Interface mutations in a nanobody against an actinomycete Hsp90 activator homologue

A methionine on a helix marked the site, which also took in aromatic and acidic side chains from strands and loops. The target was the Activator of Hsp90 ATPase homologue 1/2-like C-terminal domain-containing protein from Actinomycetes, and the binder was a 115-residue nanobody. All structures and effects on binding were computed rather than measured.

Target sequence: MSHHPKESTVPVTSIDKNVDDHSIVVTSDFPAPVERIWQLWSDPRQLEQWWGPPTYPATVSDFDFVPGGRVGYFMTSPEGEKYGGLWTLDSIEAPHRLTFQDAFADDSGNPAEGMPVGTCVVELTERDGGTRMVTTTTYGSAEDLAKVVGMGMEEGLTGAIGQIDDILAAEAA

Starting nanobody: QLQLVESGGGLVQAGGSMRLSCAASRNTRFVYAGWHRQAPGKQRELVAKIIIGRPDYADSVKGRFTISRDNTKNTVYLQMNSLKVEDTAVYYCAARALFQEGFYWGQGTQVTVSS

Predicted complex (target, then binder):
Amino acid sequence: MSHHPKESTVPVTSIDKNVDDHSIVVTSDFPAPVERIWQLWSDPRQLEQWWGPPTYPATVSDFDFVPGGRVGYFMTSPEGEKYGGLWTLDSIEAPHRLTFQDAFADDSGNPAEGMPVGTCVVELTERDGGTRMVTTTTYGSAEDLAKVVGMGMEEGLTGAIGQIDDILAAEAA
Amino acid sequence: QLQLVESGGGLVQAGGSMRLSCAASRNTRFVYAGWHRQAPGKQRELVAKIIIGRPDYADSVKGRFTISRDNTKNTVYLQMNSLKVEDTAVYYCAARALFQEGFYWGQGTQVTVSS
């Protein structure tokens, strides 16, 4: 009997929160090459398709994808409220590694005062004909980590990453 | 179970001032906090909201009401000045974490402005 691969697979394979390191590590596996997954990060029209979870779709307003550059975006809630975000890019080692700070943004597109800032490291490695993606987000304190967890950051990130499988499946036609 | 607890309502004369408070029952950081009100015979309406430190106000209360937060106490406030009889309503606190669908609501506190 032939295998029926129609069962959905959640791409996130693990989520590890570490209070001592003030970090959240999300590991995901995708049935696509590293270069394809890199495009989901490095192309603003592709980033928009997944960076915001399904109920909070992202719009990328600025995209200066170079070391020291900025990526400005906002997510829109079901009620139409806009929640601003900003990446400040640190290093870009295409197609394997990206480092940036992820902050909430104010109306002017600058980091919002009093909100946690995360340092995110994205690592893409080839694995079994596909790609393993590891995202490590580190905060300045255990208190800041607790704030983002309480805000729902884990659910948002895993919901966003979960959309990547749908994007890849739609393209395989 | 998260709960929002409002306080500070009551009776006040027109032209007076009143401060409402809303405290969350656990240490949760909301990205949205707001005050809504419902006058007799009317639908609930937004009065003021604060999203990631950005306040916004209904036109009817601009310049008279101020929303603020104390992040150390996980509390949001509504300072109401120059109160008018038409400000009479039950005032409800609303809050939401990032990526949450829907709002948590408080039980409401009555504000009555007499002439």

Numbering was sequential along each chain, and all mutations were in the nanobody. At the start, its CDR1 and CDR3 met at target Met151, while CDR2 lay against target Glu81, Tyr83 and Phe104.

Predicted affinity after Arg96→Tyr + Leu98→Ile was reduced relative to the start. Arg96 had formed a salt bridge with target Glu79 and a hydrogen bond to target Tyr83. Leu98 had rested on target Tyr83, Phe104 and Met151, bonding backbone to backbone with the methionine. The mutant could not be placed reliably, and either the lost charge or the altered branching might have been responsible.

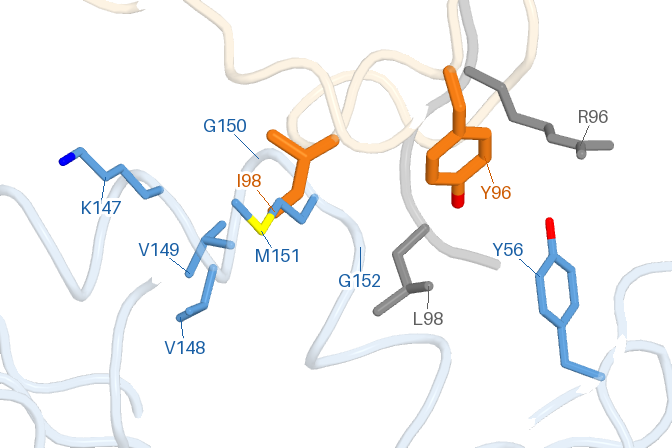
Arg96→Tyr + Leu98→Ile on the earlier pose, with old side chains gray, new ones orange and target residues, including Tyr56 and Met151, blue. The close-ups each come from a single predicted structure, whose polar contacts are dashed; the text follows the consensus of the predictions, so the two can differ.

Once Phe99→Thr + Gly102→Arg was made, the modelled interaction was undermined. Phe99 had nestled among target Pro53, Tyr56, Met75, Gly152, Met153 and Gly156, whereas Gly102 had no consistent partner. With the mutant's position uncertain, neither mutation could be singled out.

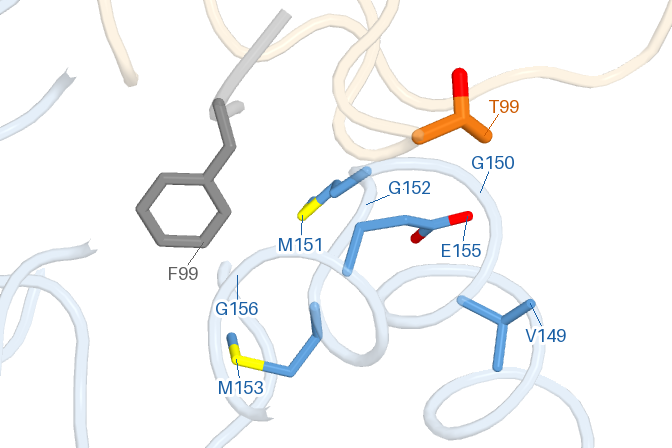
Phe99→Thr on the earlier pose, with target Gly152, Met153 and Gly156.

Under Phe99→Met + Glu101→Leu, computed affinity moved downward. A flexible chain replaced the ring, and a hydrophobic one replaced the glutamate beside target Thr55. No dependable complex emerged to show which mattered.

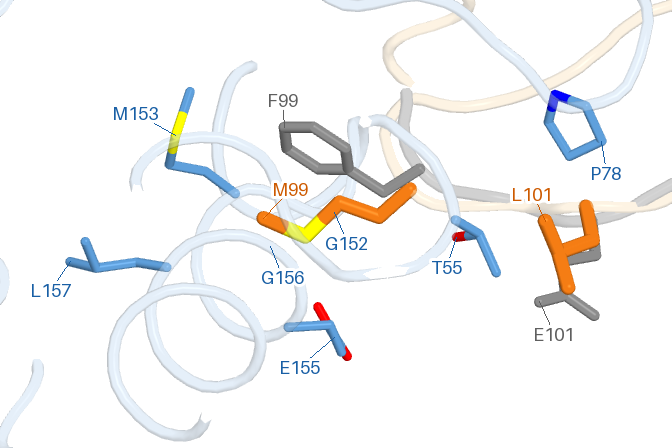
Phe99→Met + Glu101→Leu on the earlier pose, with target Thr55 and Met153.

Expected affinity after Phe99→Asp + Phe103→Asn was reduced. Aspartate would have brought a charge into largely nonpolar surroundings, and asparagine removed the ring lying against target Glu79. Both were plausible costs, although the binding mode was unresolved.

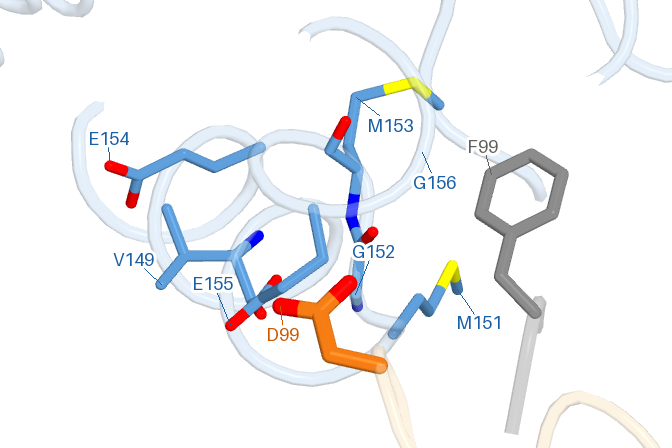
Phe99→Asp on the earlier pose, with target Met153, Glu155 and Gly156.

With Arg96→Ser + Phe99→Arg in place, the predicted interaction was weakened. Serine could not keep the salt bridge to target Glu79, and arginine probably suited the nonpolar patch around target Met75 poorly. No trustworthy arrangement was available to check either idea.

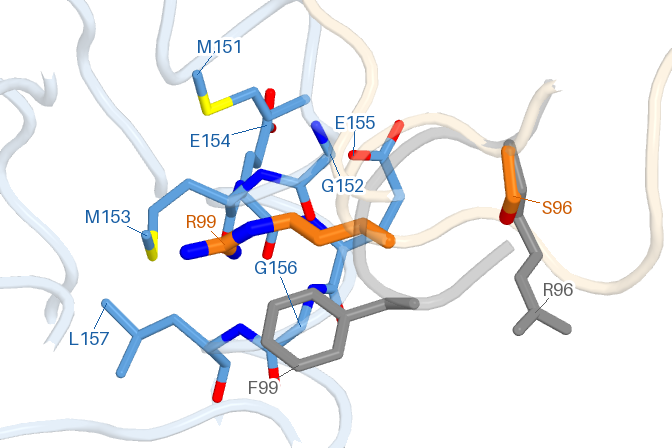
Arg96→Ser + Phe99→Arg on the earlier pose, with target Met151 through Leu157.

Under Phe103→Ile, modelled affinity fell. The mutant's placement was doubtful, but this isolated change suggested that a flat ring served better than a branched chain, either against target Glu79 or in supporting CDR3.

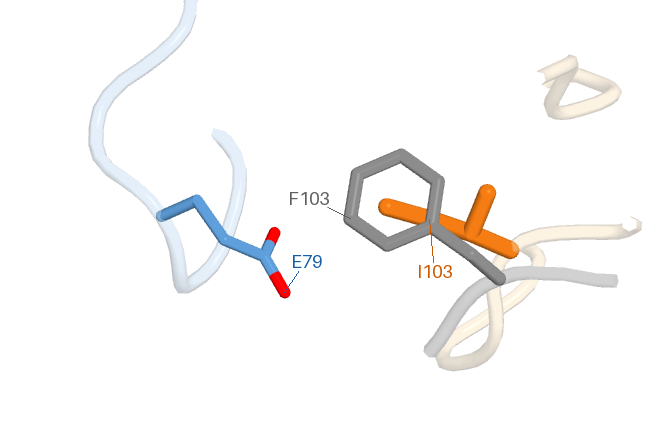
Phe103→Ile with target Glu79.

Predicted affinity after Arg29→Tyr was improved. Arg29 had touched target Met151 but also lay against target Lys147, bringing positive charges together. Tyrosine kept the methionine contact and reached target Met115, and relief of the repulsion probably helped. This mutant replaced the start as the running best.

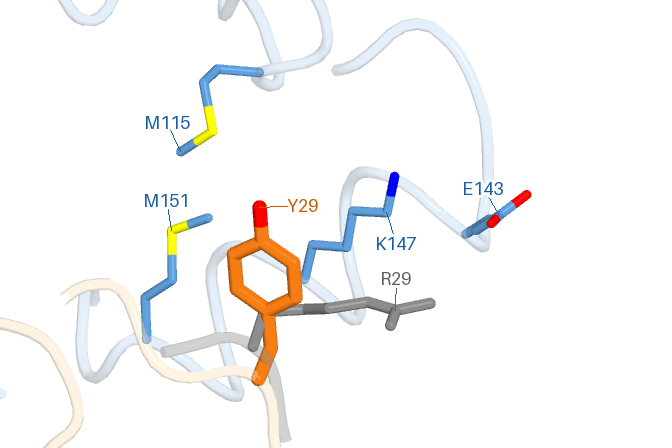
Arg29→Tyr with target Met115, Lys147 and Met151.

Once Ile52→Leu was made, the computed interaction was about as strong as in the running best. Both isomers leaned on target Tyr83 and Phe104, which apparently accepted either branching pattern. Ile52 was retained.

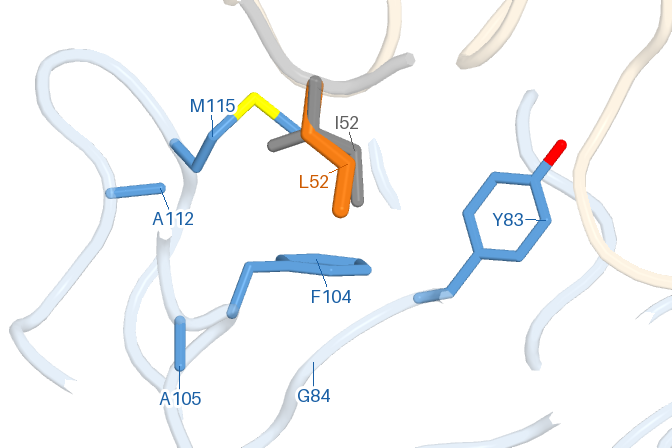
Ile52→Leu with target Tyr83 and Phe104.

Under Ile51→Pro, expected affinity moved downward. Ile51 had packed against target Glu81 and Tyr83, and the mutant had no well-defined position. Proline restricts the backbone and lacks an amide hydrogen, so it may have distorted CDR2.

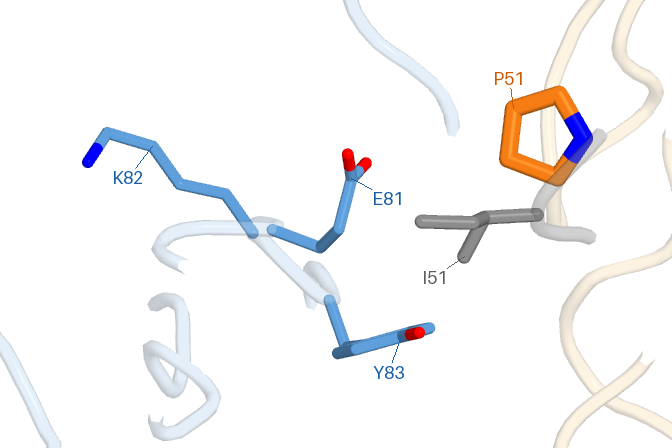
Ile51→Pro with target Glu81, Lys82 and Tyr83.

Modelled affinity after Phe99→Tyr was essentially unchanged. Tyrosine kept the ring's contacts with target Pro53, Tyr56, Met75 and Gly156, but its hydroxyl added no bond to the target. Nanobody Lys49 stopped packing against target Glu81. The mutation was not kept.

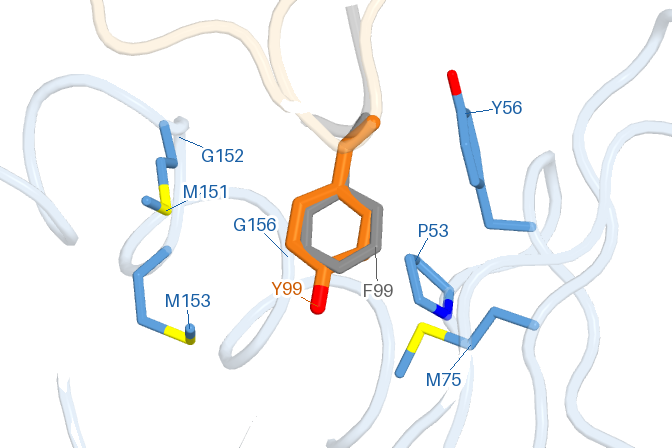
Phe99→Tyr with target Pro53, Tyr56 and Met75.

With Phe99→Trp in place, the predicted interaction was preserved at about the same strength. The larger ring held the same partners and added packing and a hydrogen bond at the backbone of target Gly152, while nanobody Lys49 again lost its packing against target Glu81. The patch seemed to accommodate extra bulk without rewarding it, and Phe99 stayed.

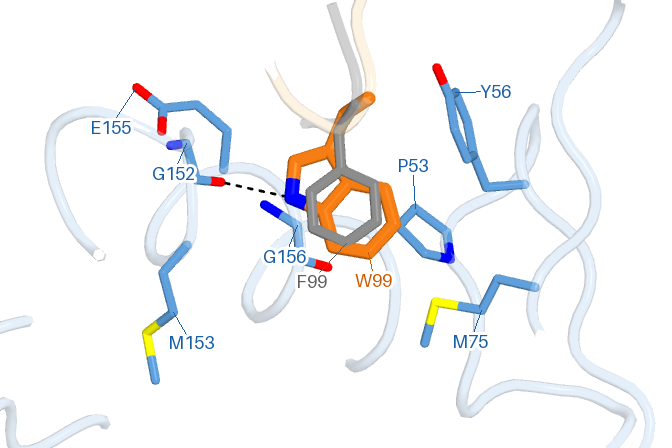
Phe99→Trp with target Tyr56, Met75 and Gly152.

Under Ala97→Thr + Phe99→Gly, computed affinity hardly moved. Threonine touched target Met151 as alanine had, and Gly99 traded the ring's packing for a backbone hydrogen bond to target Thr55. Nanobody Leu98 left target Met151 for target Tyr56 and Met75, perhaps standing in for the ring. Nanobody Tyr29 gained a backbone bond to target Gly150, while Lys49 lost its hold on target Glu81. The ring was thus dispensable in this setting, but neither mutation was carried forward.

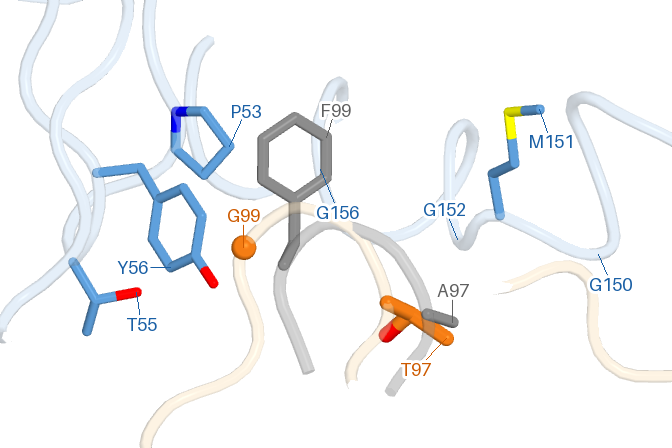
Ala97→Thr + Phe99→Gly with target Thr55, Tyr56 and Met151.

Predicted affinity after Ala97→Arg was improved. Alanine had contacted only target Met151. Arginine kept that contact, hydrogen-bonded to the backbone of target Val149 and Gly150, and formed a salt bridge with target Glu155. Its length and charge appeared to engage polar groups beyond alanine's reach, and it joined Tyr29 in the running best.

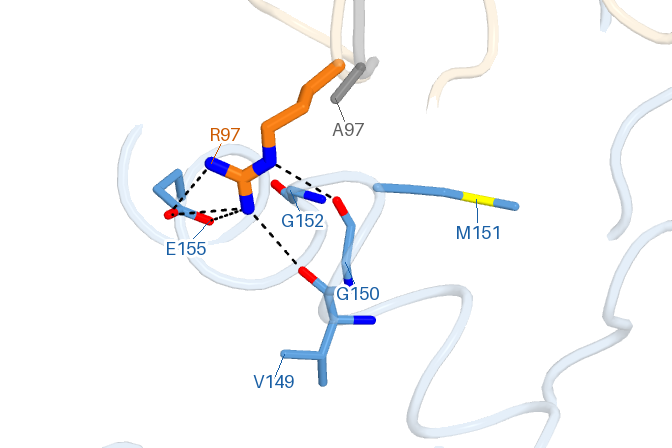
Ala97→Arg with target Val149, Gly150, Met151 and Glu155.

Once Tyr32→Leu + Lys49→Tyr was made, the modelled interaction remained comparable to that of the running best. Tyr32 had only grazed target Tyr83, whereas leucine settled against it and target Glu81. Tyr49 gave up the salt bridge to that glutamate. Elsewhere, nanobody Phe99 reached target Gly152, but nanobody Ile52, Leu98 and Gln100 lost contacts. Gains and losses may have cancelled, and the pair was set aside.

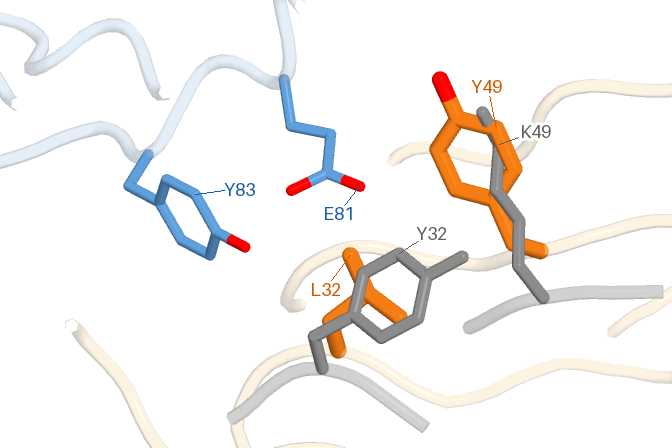
Tyr32→Leu + Lys49→Tyr with target Glu81 and Tyr83.

Under Tyr29→Glu + Tyr32→Arg, expected affinity moved upward. In the running best, Tyr29 lay against target Lys147 and Met151, with a backbone bond to target Gly150. Glutamate lost that bond but packed against the same residues, placing a negative charge near the lysine. Arg32 formed a salt bridge with target Glu81 and made fuller contact with target Tyr83. Better charge matching at either position could explain the gain, and both mutations were carried forward.

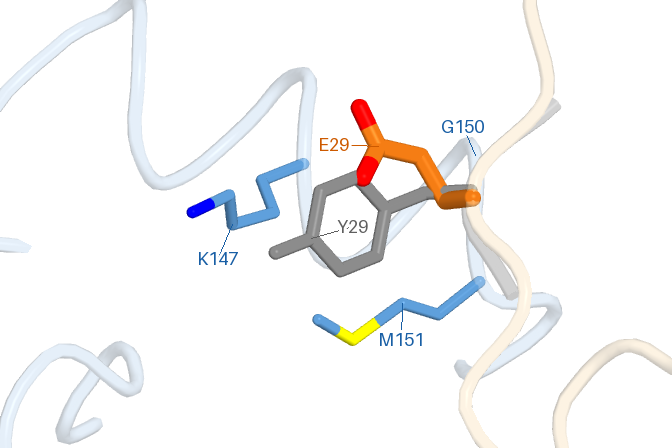
Tyr29→Glu with target Lys147, Gly150 and Met151.

Computed affinity after Arg54→Glu + Gln100→Glu was improved. The contacts did not explain this. Arg54 had formed a salt bridge with target Asp107, whereas Glu54 sat against the like charges of target Asp106 and Asp107. Glu100 simply kept the backbone hydrogen bond to target Tyr56, and nanobody Arg97 lost its bond to target Val149. The pair entered the running best with neither mutation individually credited.

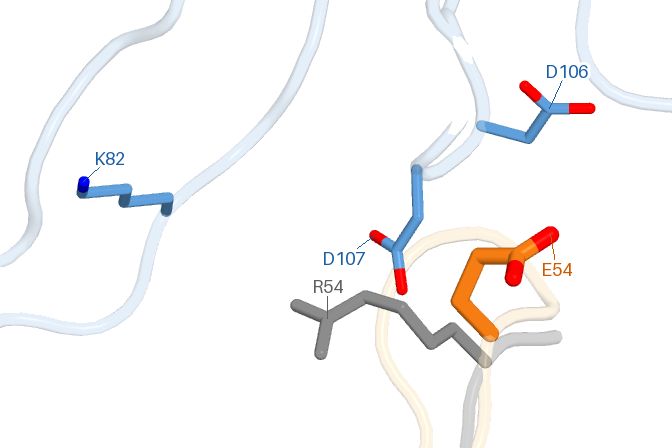
Arg54→Glu with target Lys82, Asp106 and Asp107.

Once Arg96→Gly was made, the predicted interaction was severely undermined. Arg96 had by then been hydrogen-bonded to target Tyr56 and Ser77 and paired with target Glu79 and Glu81, while glycine made no lasting contact. Nanobody Arg32 picked up bonds to target Tyr56, Glu79 and Tyr83, evidently without making up the loss. Nanobody Val31 also parted from target Tyr83, and Lys49 from target Glu81. Arg96 appeared to anchor this polar network and was retained.

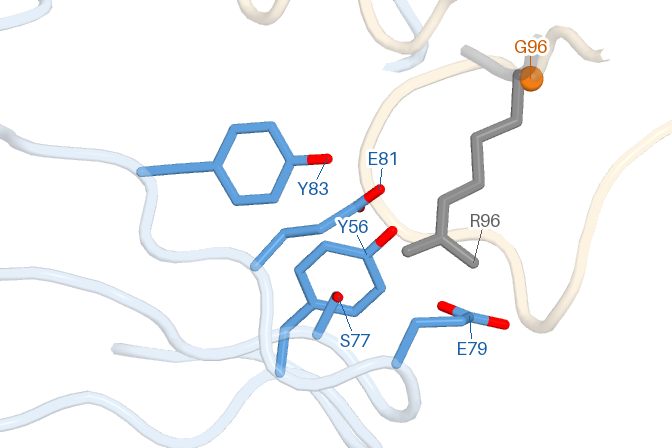
Arg96→Gly with target Tyr56, Ser77, Glu79 and Glu81.

The best design overall differed from the start by Arg29→Glu + Tyr32→Arg + Arg54→Glu + Ala97→Arg + Gln100→Glu. Its predicted binding was far better, and its interface was modelled with confidence.

Final nanobody: QLQLVESGGGLVQAGGSMRLSCAASRNTEFVRAGWHRQAPGKQRELVAKIIIGEPDYADSVKGRFTISRDNTKNTVYLQMNSLKVEDTAVYYCAARRLFEEGFYWGQGTQVTVSS

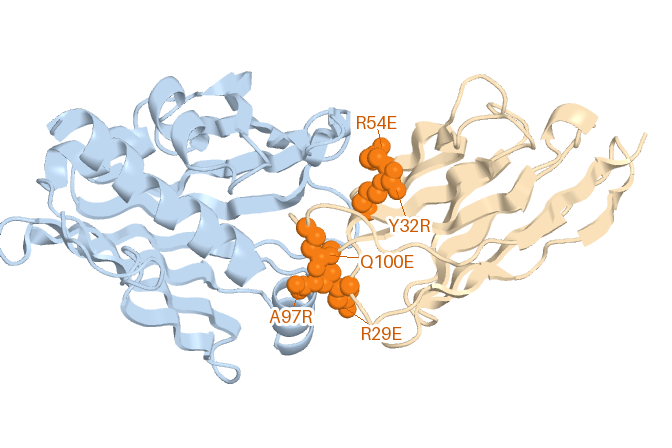
The final complex, with the target pale blue, the nanobody pale orange and side chains that differ from the start as orange spheres.

Overall, the predictions favored a nanobody with hydrophobic contacts bordered by charged ones. They favored arginine at position 96 facing target Glu79 and Glu81, and at 97 reaching past target Met151 to Glu155. At 29, near target Lys147, tyrosine was preferred to arginine, and glutamate was better still when accompanied by Arg32. Glu54 and Glu100 were favored as a pair, for unclear reasons. Aliphatic side chains at 31, 51, 52 and 98 covered target Tyr83, Phe104 and Met151. Position 99 accepted phenylalanine, tyrosine or tryptophan, and even glycine alongside Thr97, while threonine, methionine, aspartate and arginine appeared only in disfavored double mutants. The clearest things to avoid were proline at 51, isoleucine in place of the ring at 103 and, above all, the loss of Arg96.